Substitutions in a nanobody against a Planctomycetia metallopeptidase

The target is a metallopeptidase from Planctomycetia: MRTDILVLLLLLAGVSEVYSQNGQDRRNSATLEKIAIYQPNSNYRDVKLRGYTIRVNKLLMRGHAELYKQAVDVMDHQLFKIERVLTAEAIRKLQKVVIWLEYEEPHHPCAAYHPGRQWLVDNEMNPDKVKCVEISNAKNFVDWTISQPYMVLHEMAHAYHDQFLPKGFENVGVLKAFQTAIKAGQYQKVLRWNGQEVKHYSTTNQMEYFAEATEAYFGTNDYYPFIRPELELFDPGGARAVEAAWGLMKEK

The starting nanobody, numbered sequentially along the chain, is: QVKLEESGGGLVQAGGSLRLSCAASGSDFLKYDMGWFRQAPGKEREFVADISNKGDSTYYADSVKGRFTIYRDNYKNTVYLQMNSLKPEDTAVYYCNALNILLGKEYWGQGTQVTVSS

Co-folded model of the target and the binder:
């Protein structure tokens, strides 16, 4: 039992070579075909795009070039939209956040922000992704940004929240706005972009609350409130928290 | 448009060496990561090696690591593939490739035949 569990974990390291090998001994083949749990950093190519470092898996670039072309077009559009709505100071901070662009990394279906190194290690992912945004699936990124038009802003909001706000994810202003909104209960049933009434994703925790409110304030979200005037009427405390966090605290 | 012309293919005995060249013209060579692909009869075209536009990063298919070396001369607008310890399995048409990494657009040469005899 314990030995079988250890062998299963080693099999994760060799997953890409689990396929049939024409009658070859799998155990000997696994040793000969040593397979990393994640690809080494030398398999990535850094591309500068709008001042950001996009760390692209060469499997995507060289093995799936048409998909890579589509993904980089979408990323360029996503970063352009962010540039138009955030302050120059916020953009300079966000440009320090590396964006990993994978062909297909199975731990997440599309995009994630990785705040903690230990979680990456425990899940056998590349620990150098800590404090980075990851686009884990290029095809889903291309397809799903149609209905999630500010997906990159969402992940960058997590990065900003964690790295550039006082106390990170425990930021007092964001946490207070989140707790007030949850107590008021208005997010429990809202219109979604597909016409259904559902629980708003912002109810998950203060991190998703901040990211969702950021999308609504600066762009278009996939849940009501979708846009800034709706957010300001629906959750004025959330609107003010976003303004404070992103450095818009000024008056008229 | 970048135009690519391969040369240096031919017949070589197993265990031998060969150097392929690919001359680029018609565009700024420094825009492109350069690469080599190959296609054996009845098989899909497969990746062999690439080198970044500045020449500071290389990437190889597992089947050629340690035997093949890609390098580029940005003064001559040329990328090379040094192929050592050649095997019959390396027999293929070898294609030069230029990738505009910002646009994701690829350009291809017409290929050069490499044949490795036992």
């Amino acid at each position: 039992m314990r030995t079988d569990i250890l062998v299963l974990l080693l099999l994760l390291a060799g997953v890409s070579e689990v396929y049939s090998q024409n009658g070859q001994d799998r155990r000997n083949s696994a040793t000969l075909e040593k397979i990393a749990i994640y690809q080494p950093n030398s398999n990535y190519r850094d591309v500068k795009l709008r001042g950001y470092t996009i760390r692209v898996n060469k499997l995507l670039m060289r093995g799936h070039a048409e998909l890579y072309k589509q993904a980089v077009d979408v990323m360029d559009h996503q970063l352009f939209k962010i540039e138009r709505v955030l302050t120059a100071e916020a953009i300079r901070k966000l440009q320090k956040v590396v964006i990993w662009l994978e062909y297909e990394e199975p731990h997440h279906p599309c995009a994630a922000y990785h705040p903690g190194r230990q979680w990456l290690v425990d899940n056998e992912m590349n620990p150098d992704k800590v404090k980075c945004v990851e686009i884990s699936n290029a095809k889903n990124f291309v397809d799903w940004t149609i209905s999630q038009p500010y997906m990159v802003l969402h992940e960058m909001a997590h990065a900003y929240h964690d790295q550039f706000l006082p106390k990170g994810f425990e930021n007092v202003g964001v946490l207070k706005a989140f707790q007030t909104a949850i107590k008021a209960g208005q997010y429990q049933k809202v219109l979604r972009w597909n016409g259904q009434e559902v629980k708003h994703y912002s109810t998950t925790n203060q991190m998703e609350y901040f990211a969702e409110a950021t999308e609504a304030y600066f762009g278009t979200n996939d849940y009501y409130p979708f846009i800034r005037p709706e957010l300001e009427l629906f959750d004025p405390g959330g609107a003010r928290a976003v303004e404070a966090a992103w450095g818009l605290m000024k008056e008229k | 448009q970048v135009k690519l012309e391969e040369s240096g293919g031919g017949l070589v005995q197993a265990g031998g060496s060969l150097r392929l060249s690919c001359a680029a013209s018609g565009s700024d060579f420094l825009k492109y990561d350069m690469g080599w692909f190959r296609q054996a009869p009845g098989k899909e075209r497969e990746f062999v090696a690439d080198i970044s536009n500045k020449g500071d990063s290389t990437y190889y298919a597992d089947s050629v690591k340690g035997r093949f070396t890609i390098y580029r001369d940005n003064y001559k607008n040329t990328v090379y593939l040094q192929m050592n310890s050649l095997k019959p399995e390396d027999t293929a048409v070898y294609y030069c490739n230029a990738l505009n990494i910002l646009l994701g657009k690829e350009y291809w040469g017409q290929g050069t035949q490499v044949t490795v005899s036992s």

All structures and binding outcomes here are computed predictions, and none has been measured.

Trial 1 makes D50T, S57Y and T58S in CDR2. Binder D50 forms salt bridges with target K58 and R62, S57 hydrogen-bonds to target K58, and T58 grazes target S42 and K58. What do these substitutions do?

Prediction: They are strongly deleterious, leaving no reliable pose. Losing an acid between two basic side chains is a plausible cause, though the three effects cannot be separated. The starting design remains the incumbent, the best so far.

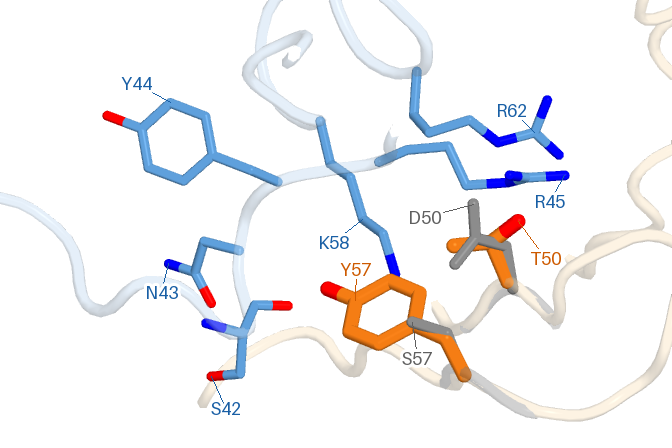
S57Y and D50T laid onto the earlier pose near target R45, K58 and R62, with old side chains gray, new ones orange and target residues blue. Each close-up shows one of several predicted models, with close polar atoms joined by dashes; the text goes by what most predictions agree on, which may be fewer bonds.

Trial 2 makes G104E in CDR3, where the glycine brushes target A65, Y68 and K69. How does a glutamate fare here?

Prediction: It destabilizes the complex and is dropped. E104 contacts target V47 and M61 and hydrogen-bonds to Y68, but the pose shifts. Binder D33 and F47 find new partners, while F47 and D50 stop resting against target R62, and binder S52 leaves target R45. The original pose may have little room for a side chain here.

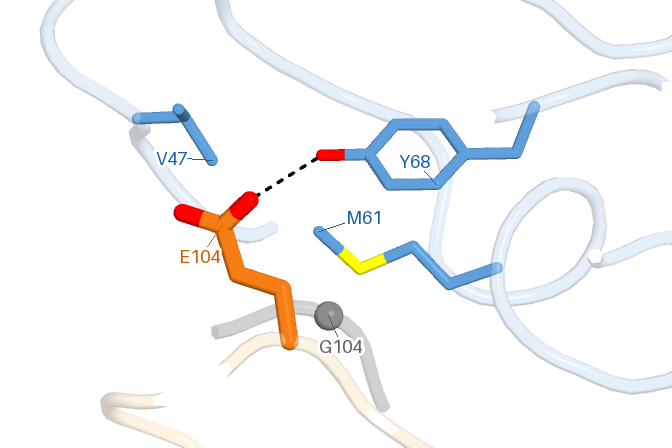
G104E near target V47, M61 and Y68, with the old binder laid onto the new pose.

Trial 3 pairs L99S with G104N in CDR3. Binder L99 lies against target M61 and R62, and G104 skims the same helix. What follows when both become polar?

Prediction: The pair is strongly deleterious, and no dependable pose emerges. Serine probably cannot replace leucine's nonpolar contact, and the glycine's loss may add to the cost.

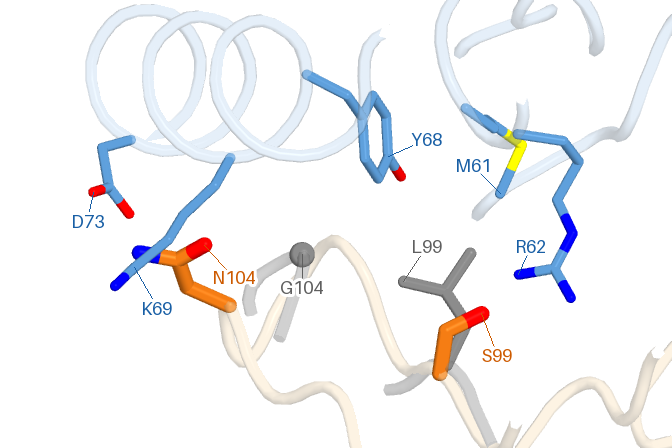
L99S and G104N laid onto the earlier pose near target M61, R62 and Y68.

Trial 4 combines S52D in CDR2 with I101E and L102I in CDR3. Binder S52 rests against target R45. I101 contacts target V47 and M61 and makes a backbone hydrogen bond to Y68, while L102 grazes target V47, K48 and V72. Is the complex helped or harmed?

Prediction: It is greatly destabilized, and its pose becomes uncertain. A charge at the hydrophobic contact held by I101 is a likely cause, though not an isolated one.

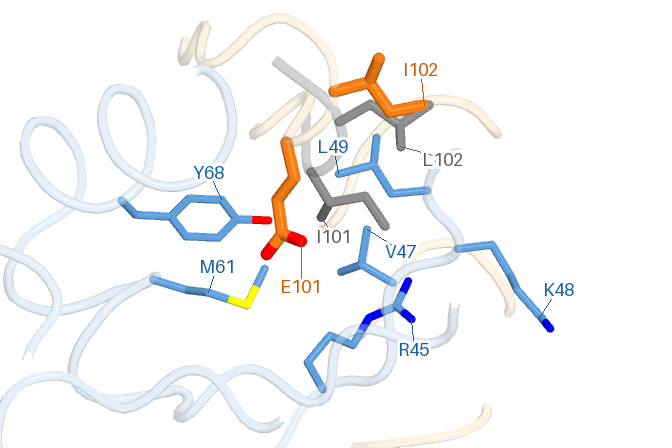
I101E and L102I laid onto the earlier pose near target V47, M61 and Y68.

Trial 5 makes N100D, at a CDR3 position with no lasting target contact. Does it matter?

Prediction: The substitution is beneficial and enters the incumbent. D100 has no steady partner either, and binder D50 loses its salt bridge to target K58, so contacts do not explain the gain. Added negative charge may suit this basic target surface.

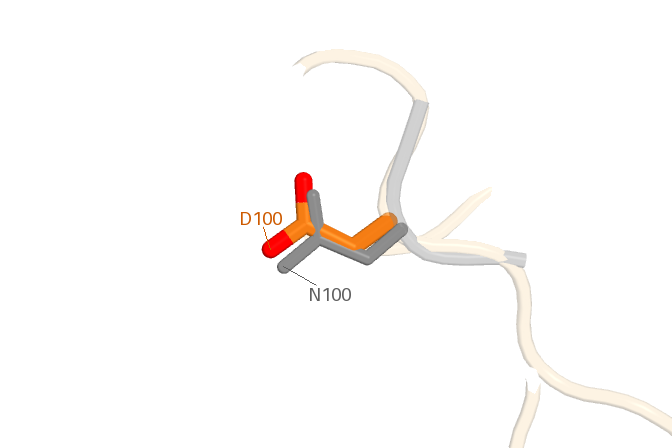
N100D, with no target residue close enough to draw.

Trial 6 makes L103K and K105E in CDR3. Binder L103 grazes target K69, V72 and D73, and K105 has no steady contact. What comes of rearranging the loop's charges?

Prediction: The pair stabilizes the complex, and both are carried forward. K103 still brushes target K69 and V72, and E105 now lightly meets K69. An acid near that lysine may help, as may replacing a little-used leucine, but neither is tested alone.

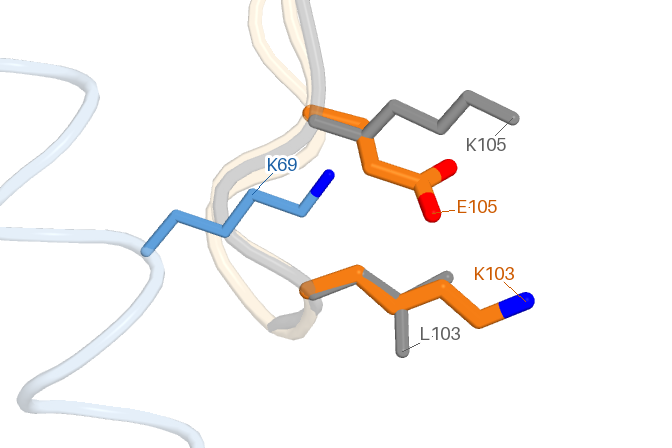
L103K and K105E near target K69.

Trial 7 makes Y59R in CDR2 and L99G in CDR3. Binder Y59 lies against target K58, and L99 against target M61 and R62. How does this pair do?

Prediction: It is strongly deleterious, with no trustworthy pose. Arginine brings positive charge toward a lysine, and glycine removes a hydrophobic contact. Either could be responsible.

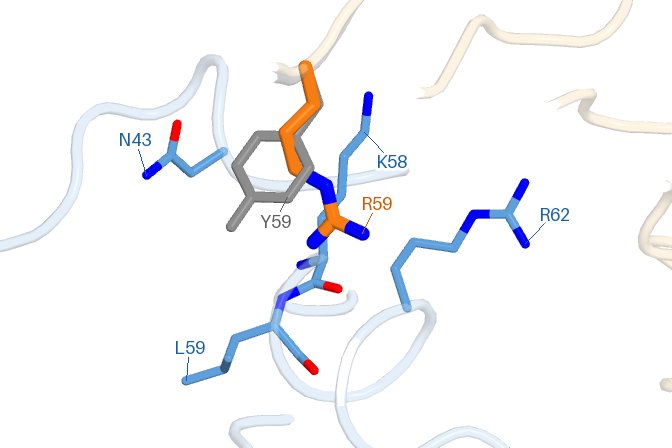
Y59R laid onto the earlier pose near target N43, K58 and R62.

Trial 8 makes S57D, Y59T and I101L. Binder S57 and Y59 both engage target K58, while I101 contacts target V47, M61 and Y68. What is the effect?

Prediction: The complex is greatly destabilized. D57 forms a salt bridge and T59 a hydrogen bond with target K58. L101, however, keeps V47 and Y68 but loses M61, and binder N97, L99 and E106 lose interactions with target R62. The new bonds apparently cannot offset a looser CDR3.

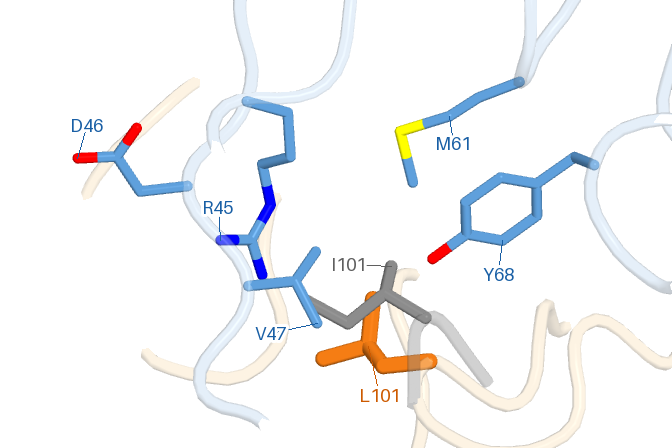
I101L near target V47, M61 and Y68.

Trial 9 makes G35R in CDR1, T58W in CDR2 and G104M in CDR3. All three old residues make only glancing contact: G35 with target R62, T58 with target S42 and K58, and G104 with target A65, Y68, K69 and V72. What do larger side chains bring?

Prediction: Together they are strongly deleterious, and the binder finds no reliable placement. Crowding may contribute, as may repulsion between binder R35 and target R62.

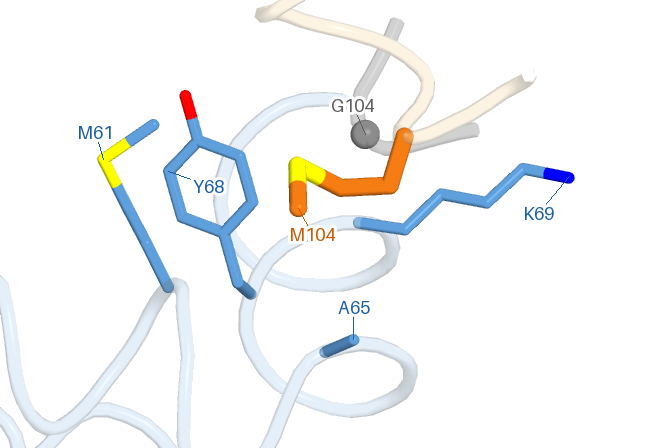
G104M near target M61, A65, Y68 and K69.

Trial 10 makes D50G, N97Y and G104P. Binder D50 forms a salt bridge with target R62, N97 in CDR3 hydrogen-bonds to that arginine, and G104 skims the helix further along. How does the complex respond?

Prediction: It is greatly destabilized, with no dependable pose. R62 has two polar partners replaced at once, which probably matters, and proline may also distort CDR3.

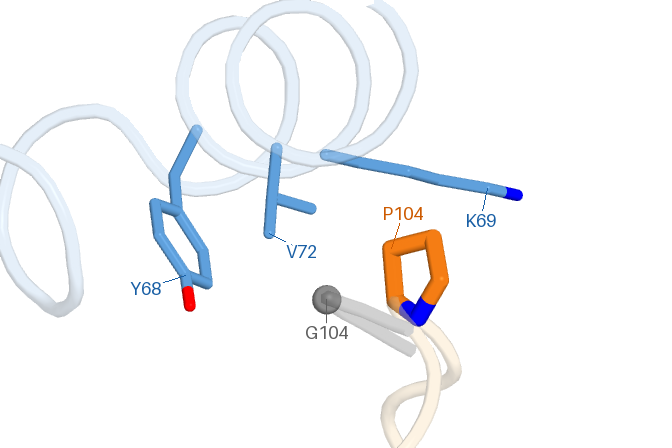
G104P laid onto the earlier pose near target Y68, K69 and V72.

Trial 11 makes Y59W, I101W and E105W. Binder Y59 contacts target K58, I101 meets target V47, M61 and Y68, and E105 grazes target K69. What do three tryptophans do?

Prediction: They are strongly deleterious. W59 lies against target Q39, P40, N43 and L59 instead of K58. W101 contacts target R45, V47 and M61 without the Y68 hydrogen bond, and W105 has no steady partner. Binder D33, F47, D50 and S52 gain and lose contacts as in trial 2, suggesting that the added bulk displaces the binder.

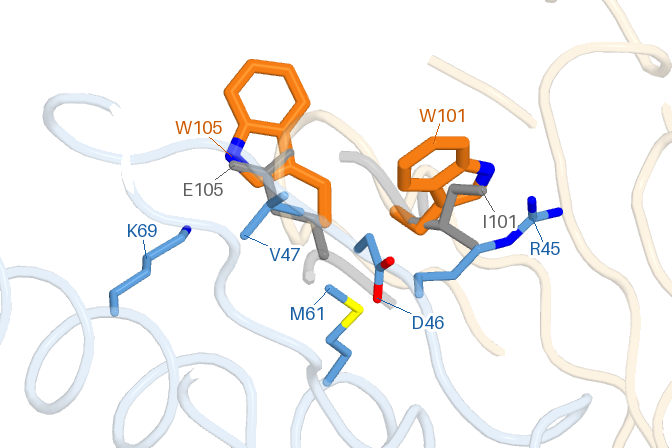
I101W and E105W near target V47, M61 and K69, with the old binder laid onto the new pose.

Trial 12 makes S57E and Y59L, changing the serine that hydrogen-bonds to target K58 and the tyrosine lying against it. How do an acid and a leucine compare?

Prediction: They greatly destabilize the complex. E57 only grazes target Y44, R45 and K58, L59 keeps contact with K58, and binder E106 loses its salt bridge to target R62. The lysine may be better served by a short hydroxyl side chain and a tyrosine ring.

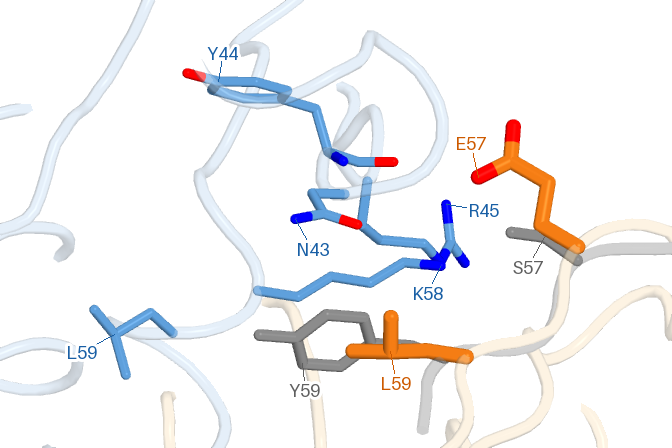
Y59L and S57E near target Y44, R45 and K58.

Trial 13 makes S52N, where the binder's serine rests against target R45. Does a somewhat larger polar residue make a difference?

Prediction: It is neutral and is not kept. N52 makes the same contact, suggesting some latitude here.

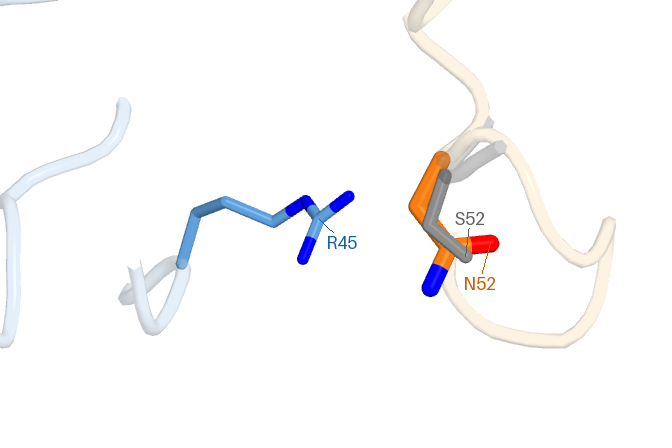
S52N beside target R45.

Trial 14 makes L30R in CDR1, where the leucine has no lasting target contact. What does a positive charge do here?

Prediction: The substitution is neutral, and the incumbent stands. R30 has no steady contact either and is probably too remote to matter.

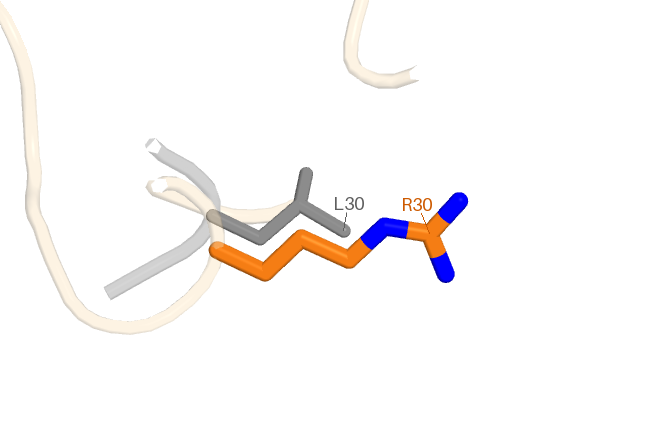
L30R, with no target residue close enough to draw.

Trial 15 makes S57W and E105W. Binder S57 hydrogen-bonds to target K58, and E105 brushes target K69. How do aromatic rings fare beside these lysines?

Prediction: The pair is strongly deleterious, leaving the pose unresolved. Losing both a hydroxyl and an acid near lysines could explain this, as could the bulk.

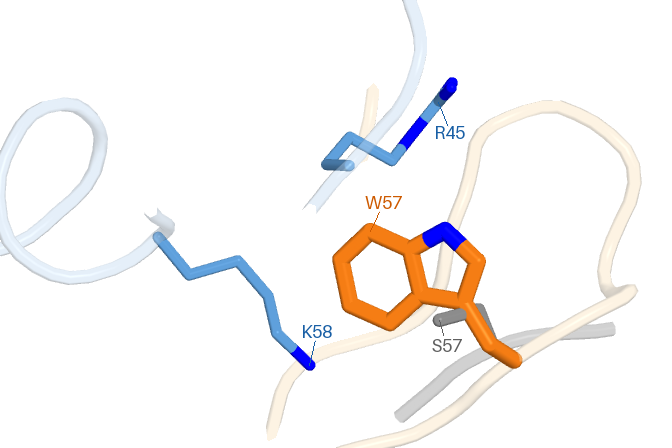
S57W near target R45 and K58.

Trial 16 makes S52T, I101V and E106S. Binder S52 contacts target R45, and I101 meets target V47, M61 and Y68. E106 in CDR3 forms a salt bridge with target R62 and rests against A65. What is the net effect?

Prediction: The set is beneficial and becomes the incumbent. T52 and V101 keep their predecessors' contacts, S106 has no steady partner, and binder L102 now settles against target V47. Valine, branched like isoleucine but smaller, may let the loop sit closer, although no single substitution can take the credit.

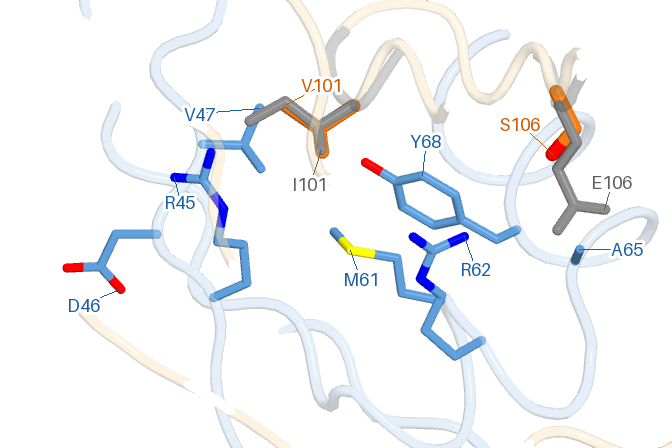
I101V and E106S near target V47, M61, R62, A65 and Y68.

The best design carries S52T, N100D, I101V, L103K, K105E and E106S. Its predicted binding is far better than the starting design's, and its interface is modelled with confidence.

Its sequence is: QVKLEESGGGLVQAGGSLRLSCAASGSDFLKYDMGWFRQAPGKEREFVADITNKGDSTYYADSVKGRFTIYRDNYKNTVYLQMNSLKPEDTAVYYCNALDVLKGESYWGQGTQVTVSS

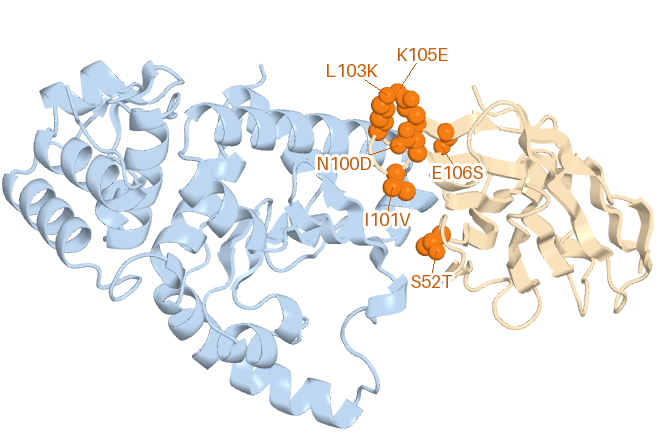
The final complex, with the target pale blue, the binder pale orange and the changed side chains as orange spheres.

The predictions favor a binder that surrounds target R62 with an acid at 50, a hydrogen-bonding N97, the nonpolar L99 and the framework rings of F37 and F47. The salt bridge from binder 106 appears dispensable. Target R45, on a strand, takes a salt bridge from binder D33, a hydrogen bond from N53 and a modest, uncharged polar side chain at 52. Target K58 is best met by binder S57 and Y59.

The hydrophobic patch at target V47 and M61 favors binder L99, L102 and a compact, beta-branched residue at 101 whose backbone bonds to target Y68. Around these contacts, the predictions favor aspartate at binder 100, glycine at 104, and K103 together with E105.

They disfavor replacing that glycine and, on evidence from combined substitutions only, shrinking L99, removing D50, changing S57 or Y59, or putting charge or bulk at 101. Acids seem to suit the margin of CDR3, but an acid or a new bond is no predicted gain if it unsettles the central contacts.